# Mutating a minibinder against a DUF3800 protein

The starting design is a 79-residue minibinder that rests its strands and loops against a DUF3800 domain-containing protein from the Terrabacteria group.

Target: MSARVLFLDDSGKPALGDSSGAVVIGGFSIPAASAPALSRKFAGAKARFFASRGDPAKWEVKATETIRPNPWKRRKNRDLVDETLRILRLLNCTVYTVSIDKTRMHHPMTLETTAPLQMQALVEHFAVECARHGETGLIVSDWSGYGLDAHVSQCVASFVLSRRLPLHPSVYYASSLTTQAIQVADLVAGIRRRIVEGDNRLDALGSRLAAVRTLPNNTNATTHSGRRYTNEIVLF

Starting design: MKISNLHIIKNKKTGKYDIEMYDNNGKLIVKAKDLTKKEAEKKAKEIKKKYGLPEKGLVSSAEYPDEEVFILFTKEKEK

Backbone model:
Amino acid sequence: MSARVLFLDDSGKPALGDSSGAVVIGGFSIPAASAPALSRKFAGAKARFFASRGDPAKWEVKATETIRPNPWKRRKNRDLVDETLRILRLLNCTVYTVSIDKTRMHHPMTLETTAPLQMQALVEHFAVECARHGETGLIVSDWSGYGLDAHVSQCVASFVLSRRLPLHPSVYYASSLTTQAIQVADLVAGIRRRIVEGDNRLDALGSRLAAVRTLPNNTNATTHSGRRYTNEIVLF
Amino acid sequence: MKISNLHIIKNKKTGKYDIEMYDNNGKLIVKAKDLTKKEAEKKAKEIKKKYGLPEKGLVSSAEYPDEEVFILFTKEKEK
Repeated sequence: MSARVLFLDDSGKPALGDSSGAVVIGGFSIPAASAPALSRKFAGAKARFFASRGDPAKWEVKATETIRPNPWKRRKNRDLVDETLRILRLLNCTVYTVSIDKTRMHHPMTLETTAPLQMQALVEHFAVECARHGETGLIVSDWSGYGLDAHVSQCVASFVLSRRLPLHPSVYYASSLTTQAIQVADLVAGIRRRIVEGDNRLDALGSRLAAVRTLPNNTNATTHSGRRYTNEIVLF
Repeated sequence: MKISNLHIIKNKKTGKYDIEMYDNNGKLIVKAKDLTKKEAEKKAKEIKKKYGLPEKGLVSSAEYPDEEVFILFTKEKEK
């Protein structure tokens, strides 16, 4: 009867001309019973650090406005990220990210090509967490675009059924405007994108994210660029 | 363009291996079951040759109570 929810968002664009250096799908899983507490605590953090923005239900946190060189100089932004990661630890959450390092891409790609591959890998690791707890998993993602979302959901459904994973064979979609957990997933994906990009003006993102339980917990992954990525999946 | 994840699945109880590979629509395009470790290594090499995949790629492991899944991440071969 127990359920676990995976909240996902993406960060970066696969087009080589886009300024992003990586394409990430990422987020976190949480026991379903704990999801209301996550929403209340995250909204509380928004109110605590950004009181002048008013009702936290009426505005959203975006990684692109929080984790960028100039905004990152502001203590409130670092405090919000640190509190978010603390909430994830407190509520028995697990973080998952699958990245594509664009410095290793030789051709432009589209999300239709990259997202199914990233999702297959990510979903397998989420399924491990569900299996360990005897739970059924549900996947909730931010909206990307009707055609892409339908394609990715169909791909995930086929994969889940063929692999016999303990997951609902679908991706469900929710708006980040009304879903605090999707805003948290946006931060997670954004943190990972910036780590892969390696911008030294964004202090200590790697150590911050490493403080949260992460799957895979295998430390042996190394990219062809020689970069070591512990507790994450990097494709290409 | 060919990008794919090759899944090598070890049954912890029997010590036998399955191999699976999925396309970008989530369709299973390669399946082999109940292989010995040596047979699985040979089959994986055959699949990599057939689909033009690099011999080495990034590896992630997903460990279930009853099986371990090794996910080999590959990229399109350069010309």

Every structure and outcome here is computed, with nothing measured in a lab.

Binder Ile3 and Phe73 meet a nonpolar surface that includes target Leu117, Ala121, Ile233 and Leu235. Binder Tyr22 and Tyr64 lie against target helices, binder Ser60 hydrogen-bonds to target His125, and binder Glu67 forms a salt bridge with target Arg163. Each step mutates the incumbent, the best binder so far, and is compared with it.

## Step 1: N24M

Loop residue Asn24 touches target Pro116 and hydrogen-bonds with target Thr113 and His151. Methionine is predicted to stabilize the complex and joins the incumbent. It packs against target Thr113 while its backbone bonds to target Gln120, suggesting that a flexible, nonpolar side chain suits this spot.

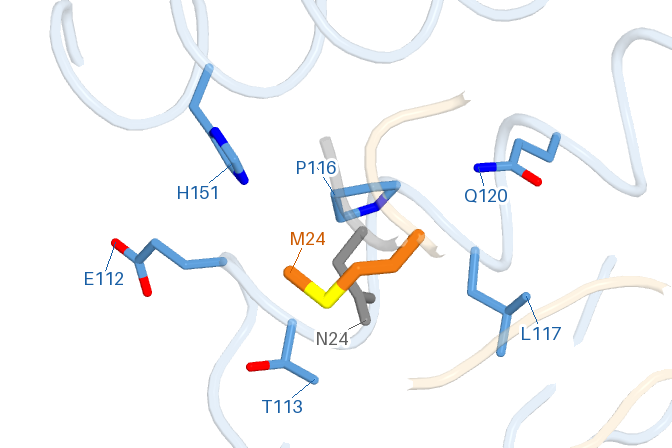
N24M, with the old side chain gray, the new one orange, and target residues including Thr113, Gln120 and His151 blue. In every panel, a dashed line is a polar contact in that particular model; the discussion ignores those that don't recur across predictions.

## Step 2: E63D/I71V/F73Y

In strand 4, Glu63 grazes target Val128. In strand 5, Ile71 meets target Glu124, and Phe73 meets target Leu117, Ala121, Ile233 and Leu235. The trio is predicted to destabilize the complex greatly, leaving no reliable placement. A hydroxyl among nonpolar residues may be costly, but the effects cannot be separated.

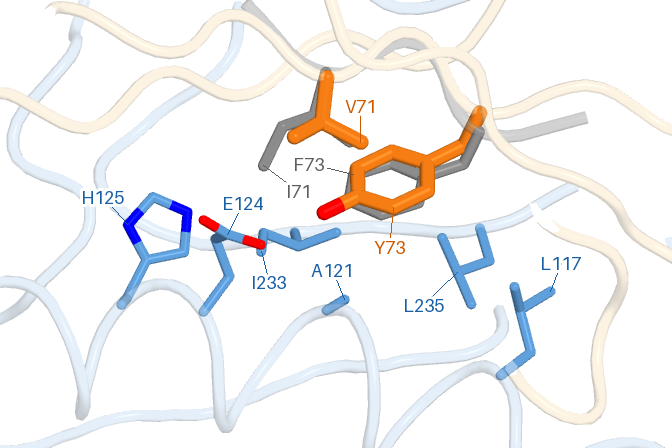
F73Y and I71V overlaid on the incumbent's pose, near target Leu117, Ala121 and Glu124.

## Step 3: I9Y/Y22L/V59E

Tyr22, in strand 2, rests on target Phe159, Ser162 and Arg163. On other strands, Ile9 brushes target Arg163, and Val59 skims target Ala221, His224, Tyr229 and Ile233. Strong destabilization is predicted, and the binder's position becomes uncertain. Losing a ring or adding a charge near nonpolar residues could contribute.

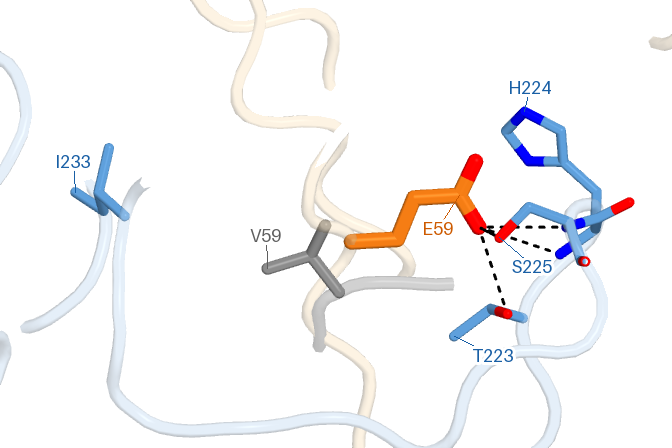
V59E beside target Thr223, His224, Ser225 and Ile233.

## Step 4: Y22L

Here only Tyr22 changes, at its contact with target Phe159, Ser162 and Arg163. Leucine alone is predicted to destabilize the complex severely, with no dependable pose. Its branched side chain probably cannot replace tyrosine's flat face, which could also account for step 3.

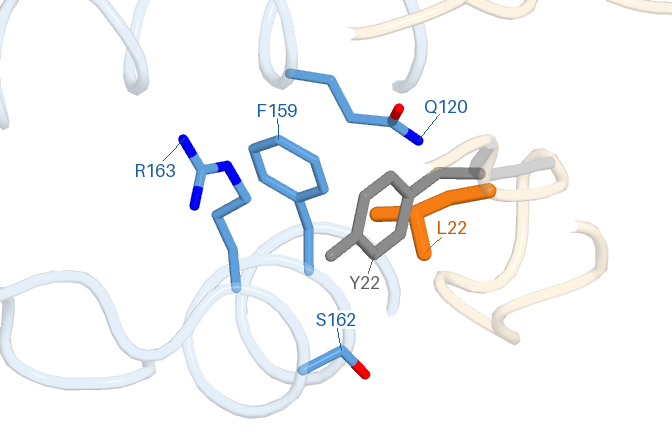
Y22L overlaid on the incumbent's pose, near target Phe159, Ser162 and Arg163.

## Step 5: F73L

Phe73 reaches from strand 5 to target Leu117, Ala121, Ile233 and Leu235. Predicted stability is essentially unchanged with leucine, so the incumbent stays. Leu73 keeps target Leu117 and Leu235, while binder Ser61 gains hydrogen bonds to target Tyr229 and Asn231. Nonpolar character may matter more here than a ring.

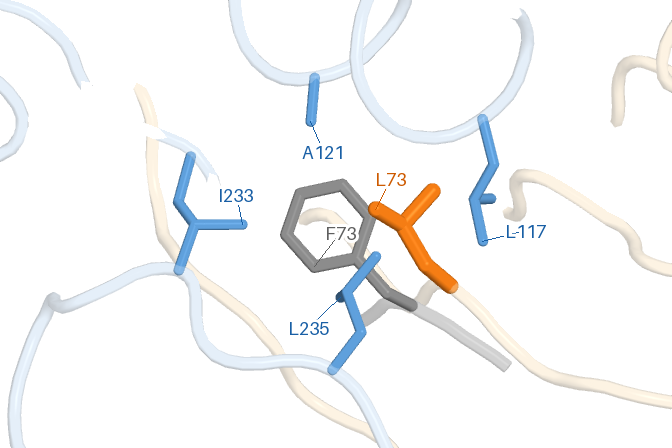
F73L among target Leu117, Ala121, Ile233 and Leu235.

## Step 6: H7K/M24L/L58Y

His7, in strand 1, hydrogen-bonds to target Glu124 and touches target Phe159 and Arg163. In the loops, Met24 contacts target Thr113 and Gln120, while Leu58 has no steady partner. The set is predicted to be about neutral and is not kept.

Lys7 forms a salt bridge with target Glu124 but sits near the like charge of target Arg163, which may cancel the benefit. Leu24 packs against target Thr113 and Leu117, and Tyr58 against target Leu235.

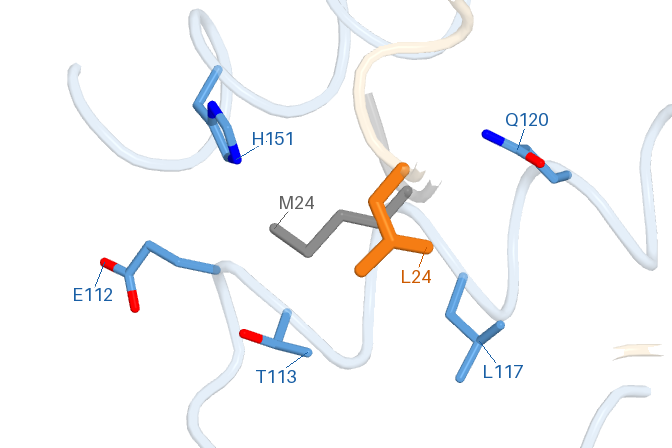
M24L beside target Thr113, Leu117 and Gln120.

## Step 7: H7M/Y22F/P54E

His7 and Tyr22 share target Phe159 and Arg163, and His7 also bonds to target Glu124. Loop residue Pro54 makes no lasting contact. These mutations are predicted to destabilize the complex sharply, and no clear pose emerges. Losing histidine's hydrogen bond or tyrosine's hydroxyl might matter, though neither is tested alone.

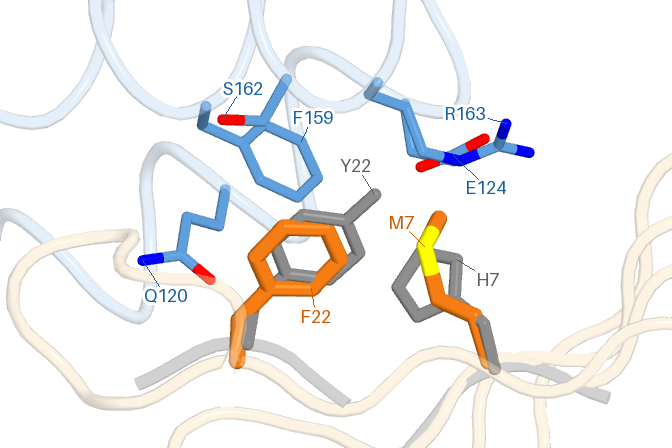
H7M and Y22F overlaid on the incumbent's pose, near target Glu124, Phe159 and Arg163.

## Step 8: S60V

Ser60, in strand 4, hydrogen-bonds to target His125. The prediction for valine is a large destabilization, without a trustworthy placement. Valine has no hydroxyl to make that bond, and its branching may also crowd the site.

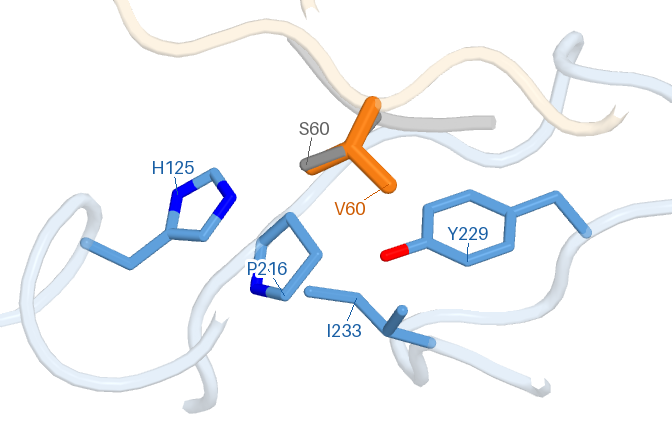
S60V overlaid on the incumbent's pose, near target His125, Pro216 and Tyr229.

## Step 9: I3M/K56W/G57A

Ile3, in strand 1, touches target Leu117 and Phe236. In a loop, Lys56 just reaches target His224, and Gly57 has no regular partner. Together the mutations are predicted to stabilize the complex greatly, and all three enter the incumbent.

The binder shifts, and Trp56 lies against target Ile100, Arg104, Met105 and Met109. Met3 meets target Thr113 and Leu117, Ala57 still lacks a partner, and binder Lys48 gains a hydrogen bond to the backbone of target Leu235. Tryptophan's broad ring plausibly suits this largely nonpolar patch, but its share of the gain is not isolated.

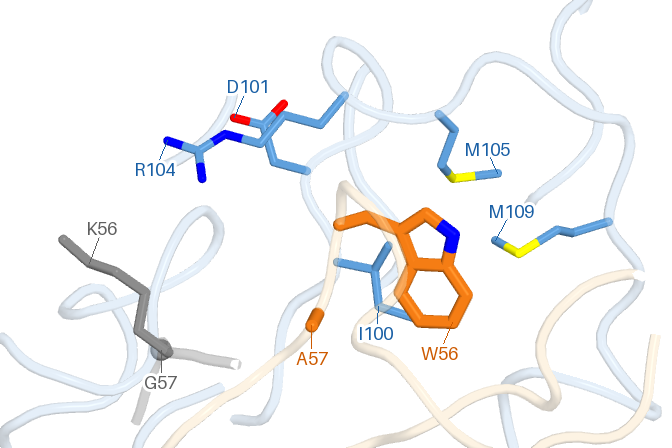
K56W and G57A near target Ile100, Arg104, Met105 and Met109, with the old binder overlaid on the new pose.

## Step 10: K27N/A40T/L58Q

In the loops, Lys27 grazes target Ser158, and Leu58 now touches target Thr219. Ala40, in the helix, has no steady contact. The combination is predicted to destabilize the complex. In a shifted pose, Gln58 meets target Thr223 and bonds to the backbone of target His224. Binder Glu20 loses its salt bridge to target Arg163, among other losses that may outweigh the gains.

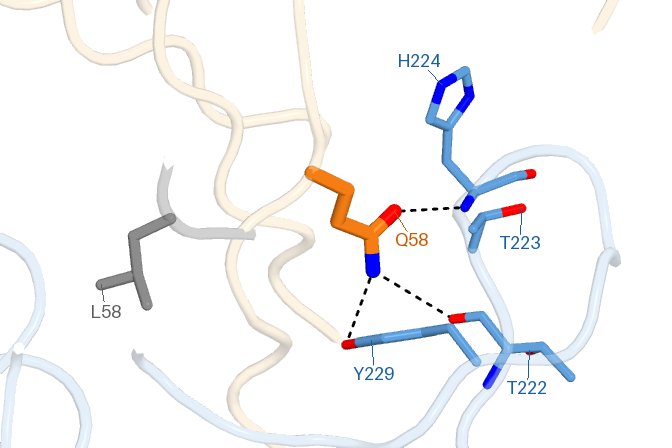
L58Q near target Thr223 and His224, with the old binder overlaid on the new pose.

## Step 11: Y22M

Tyr22 still lies against target Phe159, Ser162 and Arg163. With methionine, the complex is predicted to be strongly destabilized. Met22 touches the same three residues, so its partners alone do not explain the result. The pose shifts and binder Lys48 loses target Leu235 and Phe236, hinting that tyrosine's shape helps position the whole binder.

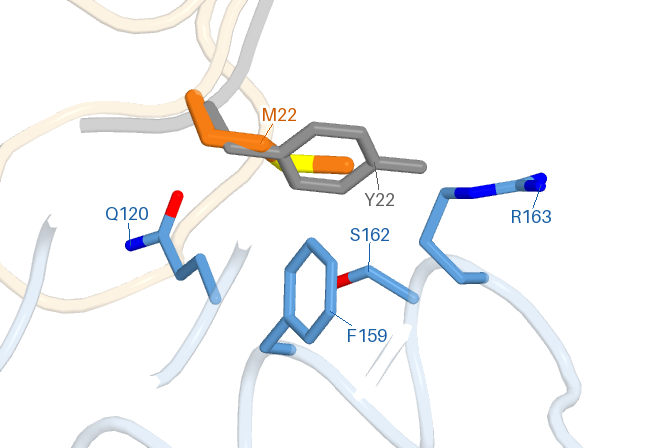
Y22M beside target Phe159, Ser162 and Arg163.

## Step 12: I71R

Ile71, in strand 5, sits against target Ala121 and Glu124. Arginine is predicted to destabilize the complex heavily, leaving the pose unresolved. Although the glutamate offers an opposite charge, this site probably needs compact, nonpolar packing.

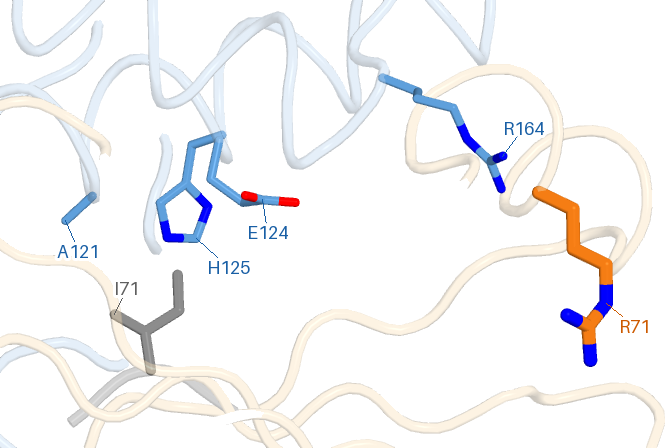
I71R overlaid on the incumbent's pose, near target Ala121, Glu124 and His125.

## Step 13: K37L/Y64H/F70Y

Helix residue Lys37 touches target Glu232, and Phe70 in strand 5 touches target Tyr229. Tyr64, in strand 4, hydrogen-bonds to target Glu124 and covers target Ala127, Val128 and Ala131. A major destabilization is predicted, with no convincing arrangement. The shorter histidine may fail to span tyrosine's contacts, though the other mutations could share responsibility.

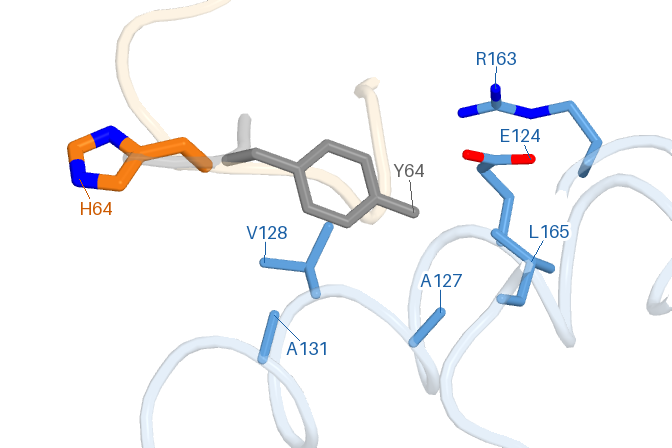
Y64H overlaid on the incumbent's pose, near target Glu124, Ala127, Val128 and Ala131.

## Step 14: Y17R/Y22L/F70L

Three strand aromatics change: Tyr17 on target Ile233, Tyr22 on target Phe159, Ser162 and Arg163, and Phe70 on target Tyr229. This is predicted to destabilize the complex. The binder shifts, Leu22 meets target Ser158 and Phe159, and Arg17 and Leu70 hold no steady contacts, so lost packing is a likely cause. The contacts do not explain why the penalty is milder than for Y22L alone on the earlier incumbent.

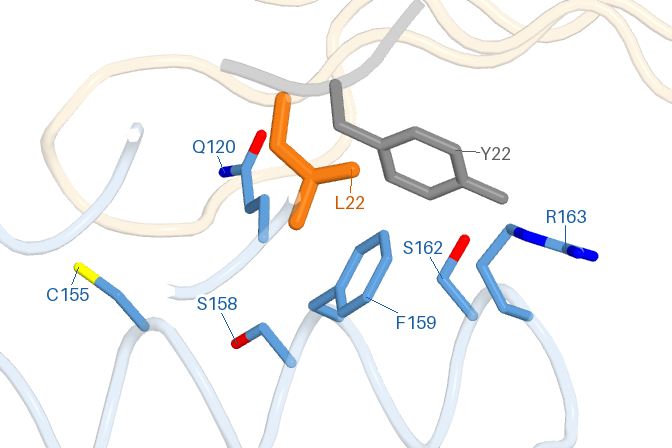
Y22L beside target Ser158, Phe159, Ser162 and Arg163.

## Step 15: Y22I/W56E/A62V

Tyr22 covers the patch around target Phe159, Trp56 covers that around target Met105, and Ala62 in strand 4 touches target His125. The mutations are predicted to destabilize the complex greatly, and the binder cannot be placed reliably. Stripping rings from two patches is a plausible reason, and valine may add crowding.

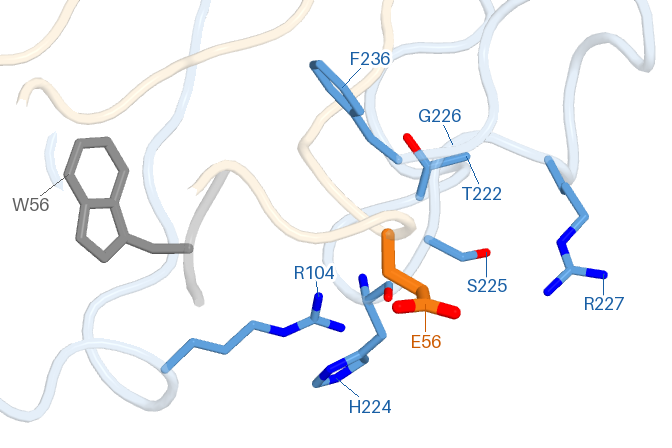
W56E overlaid on the incumbent's pose, with target Arg104, His224 and Arg227.

## Step 16: V69F

Val69, in strand 5, makes only glancing contact with target Glu124 and Arg163. Phenylalanine brings a large predicted destabilization and no well-defined pose. Light contact need not mean spare room, and the ring may crowd its neighbors.

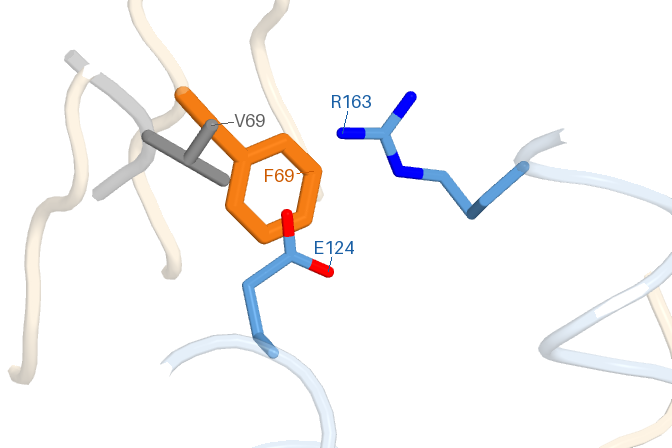
V69F beside target Glu124 and Arg163.

## The resulting design

The best design overall comes from step 9 and carries I3M/N24M/K56W/G57A. Its interface is confidently modelled, and the complex is predicted to be far more stable than at the start.

Final design: MKMSNLHIIKNKKTGKYDIEMYDMNGKLIVKAKDLTKKEAEKKAKEIKKKYGLPEWALVSSAEYPDEEVFILFTKEKEK

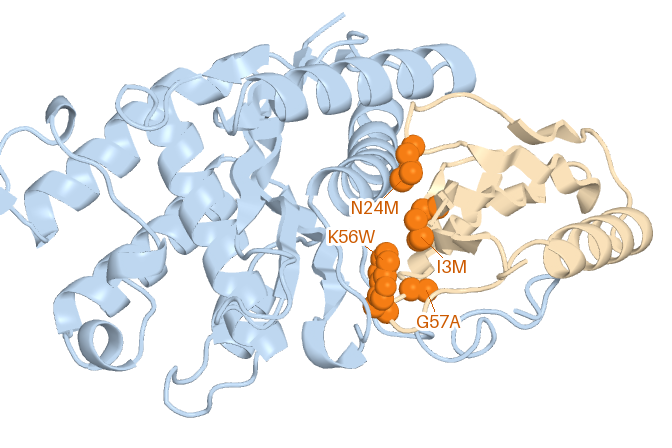
The whole final complex, with the target pale blue, the binder pale orange, and side chains that differ from the start as orange spheres.

## What this target wants

The predictions favor aromatic side chains on three patches. Binder Tyr22, against target Phe159, Ser162 and Arg163, has the clearest support, since every variant replacing it fares worse. Binder Trp56, on the patch around target Met105, and binder Tyr64, beside target Glu124, also appear to carry the interface, though they change only alongside other mutations.

Elsewhere on the binder, the predictions favor a small hydrogen-bonding serine at 60 facing target His125, isoleucine at 71 against target Ala121, and methionine over asparagine at 24. Position 73 accepts either phenylalanine or leucine. They argue against an aliphatic side chain at 22, valine at 60, a bulky ring at 69 and a long, charged side chain at 71.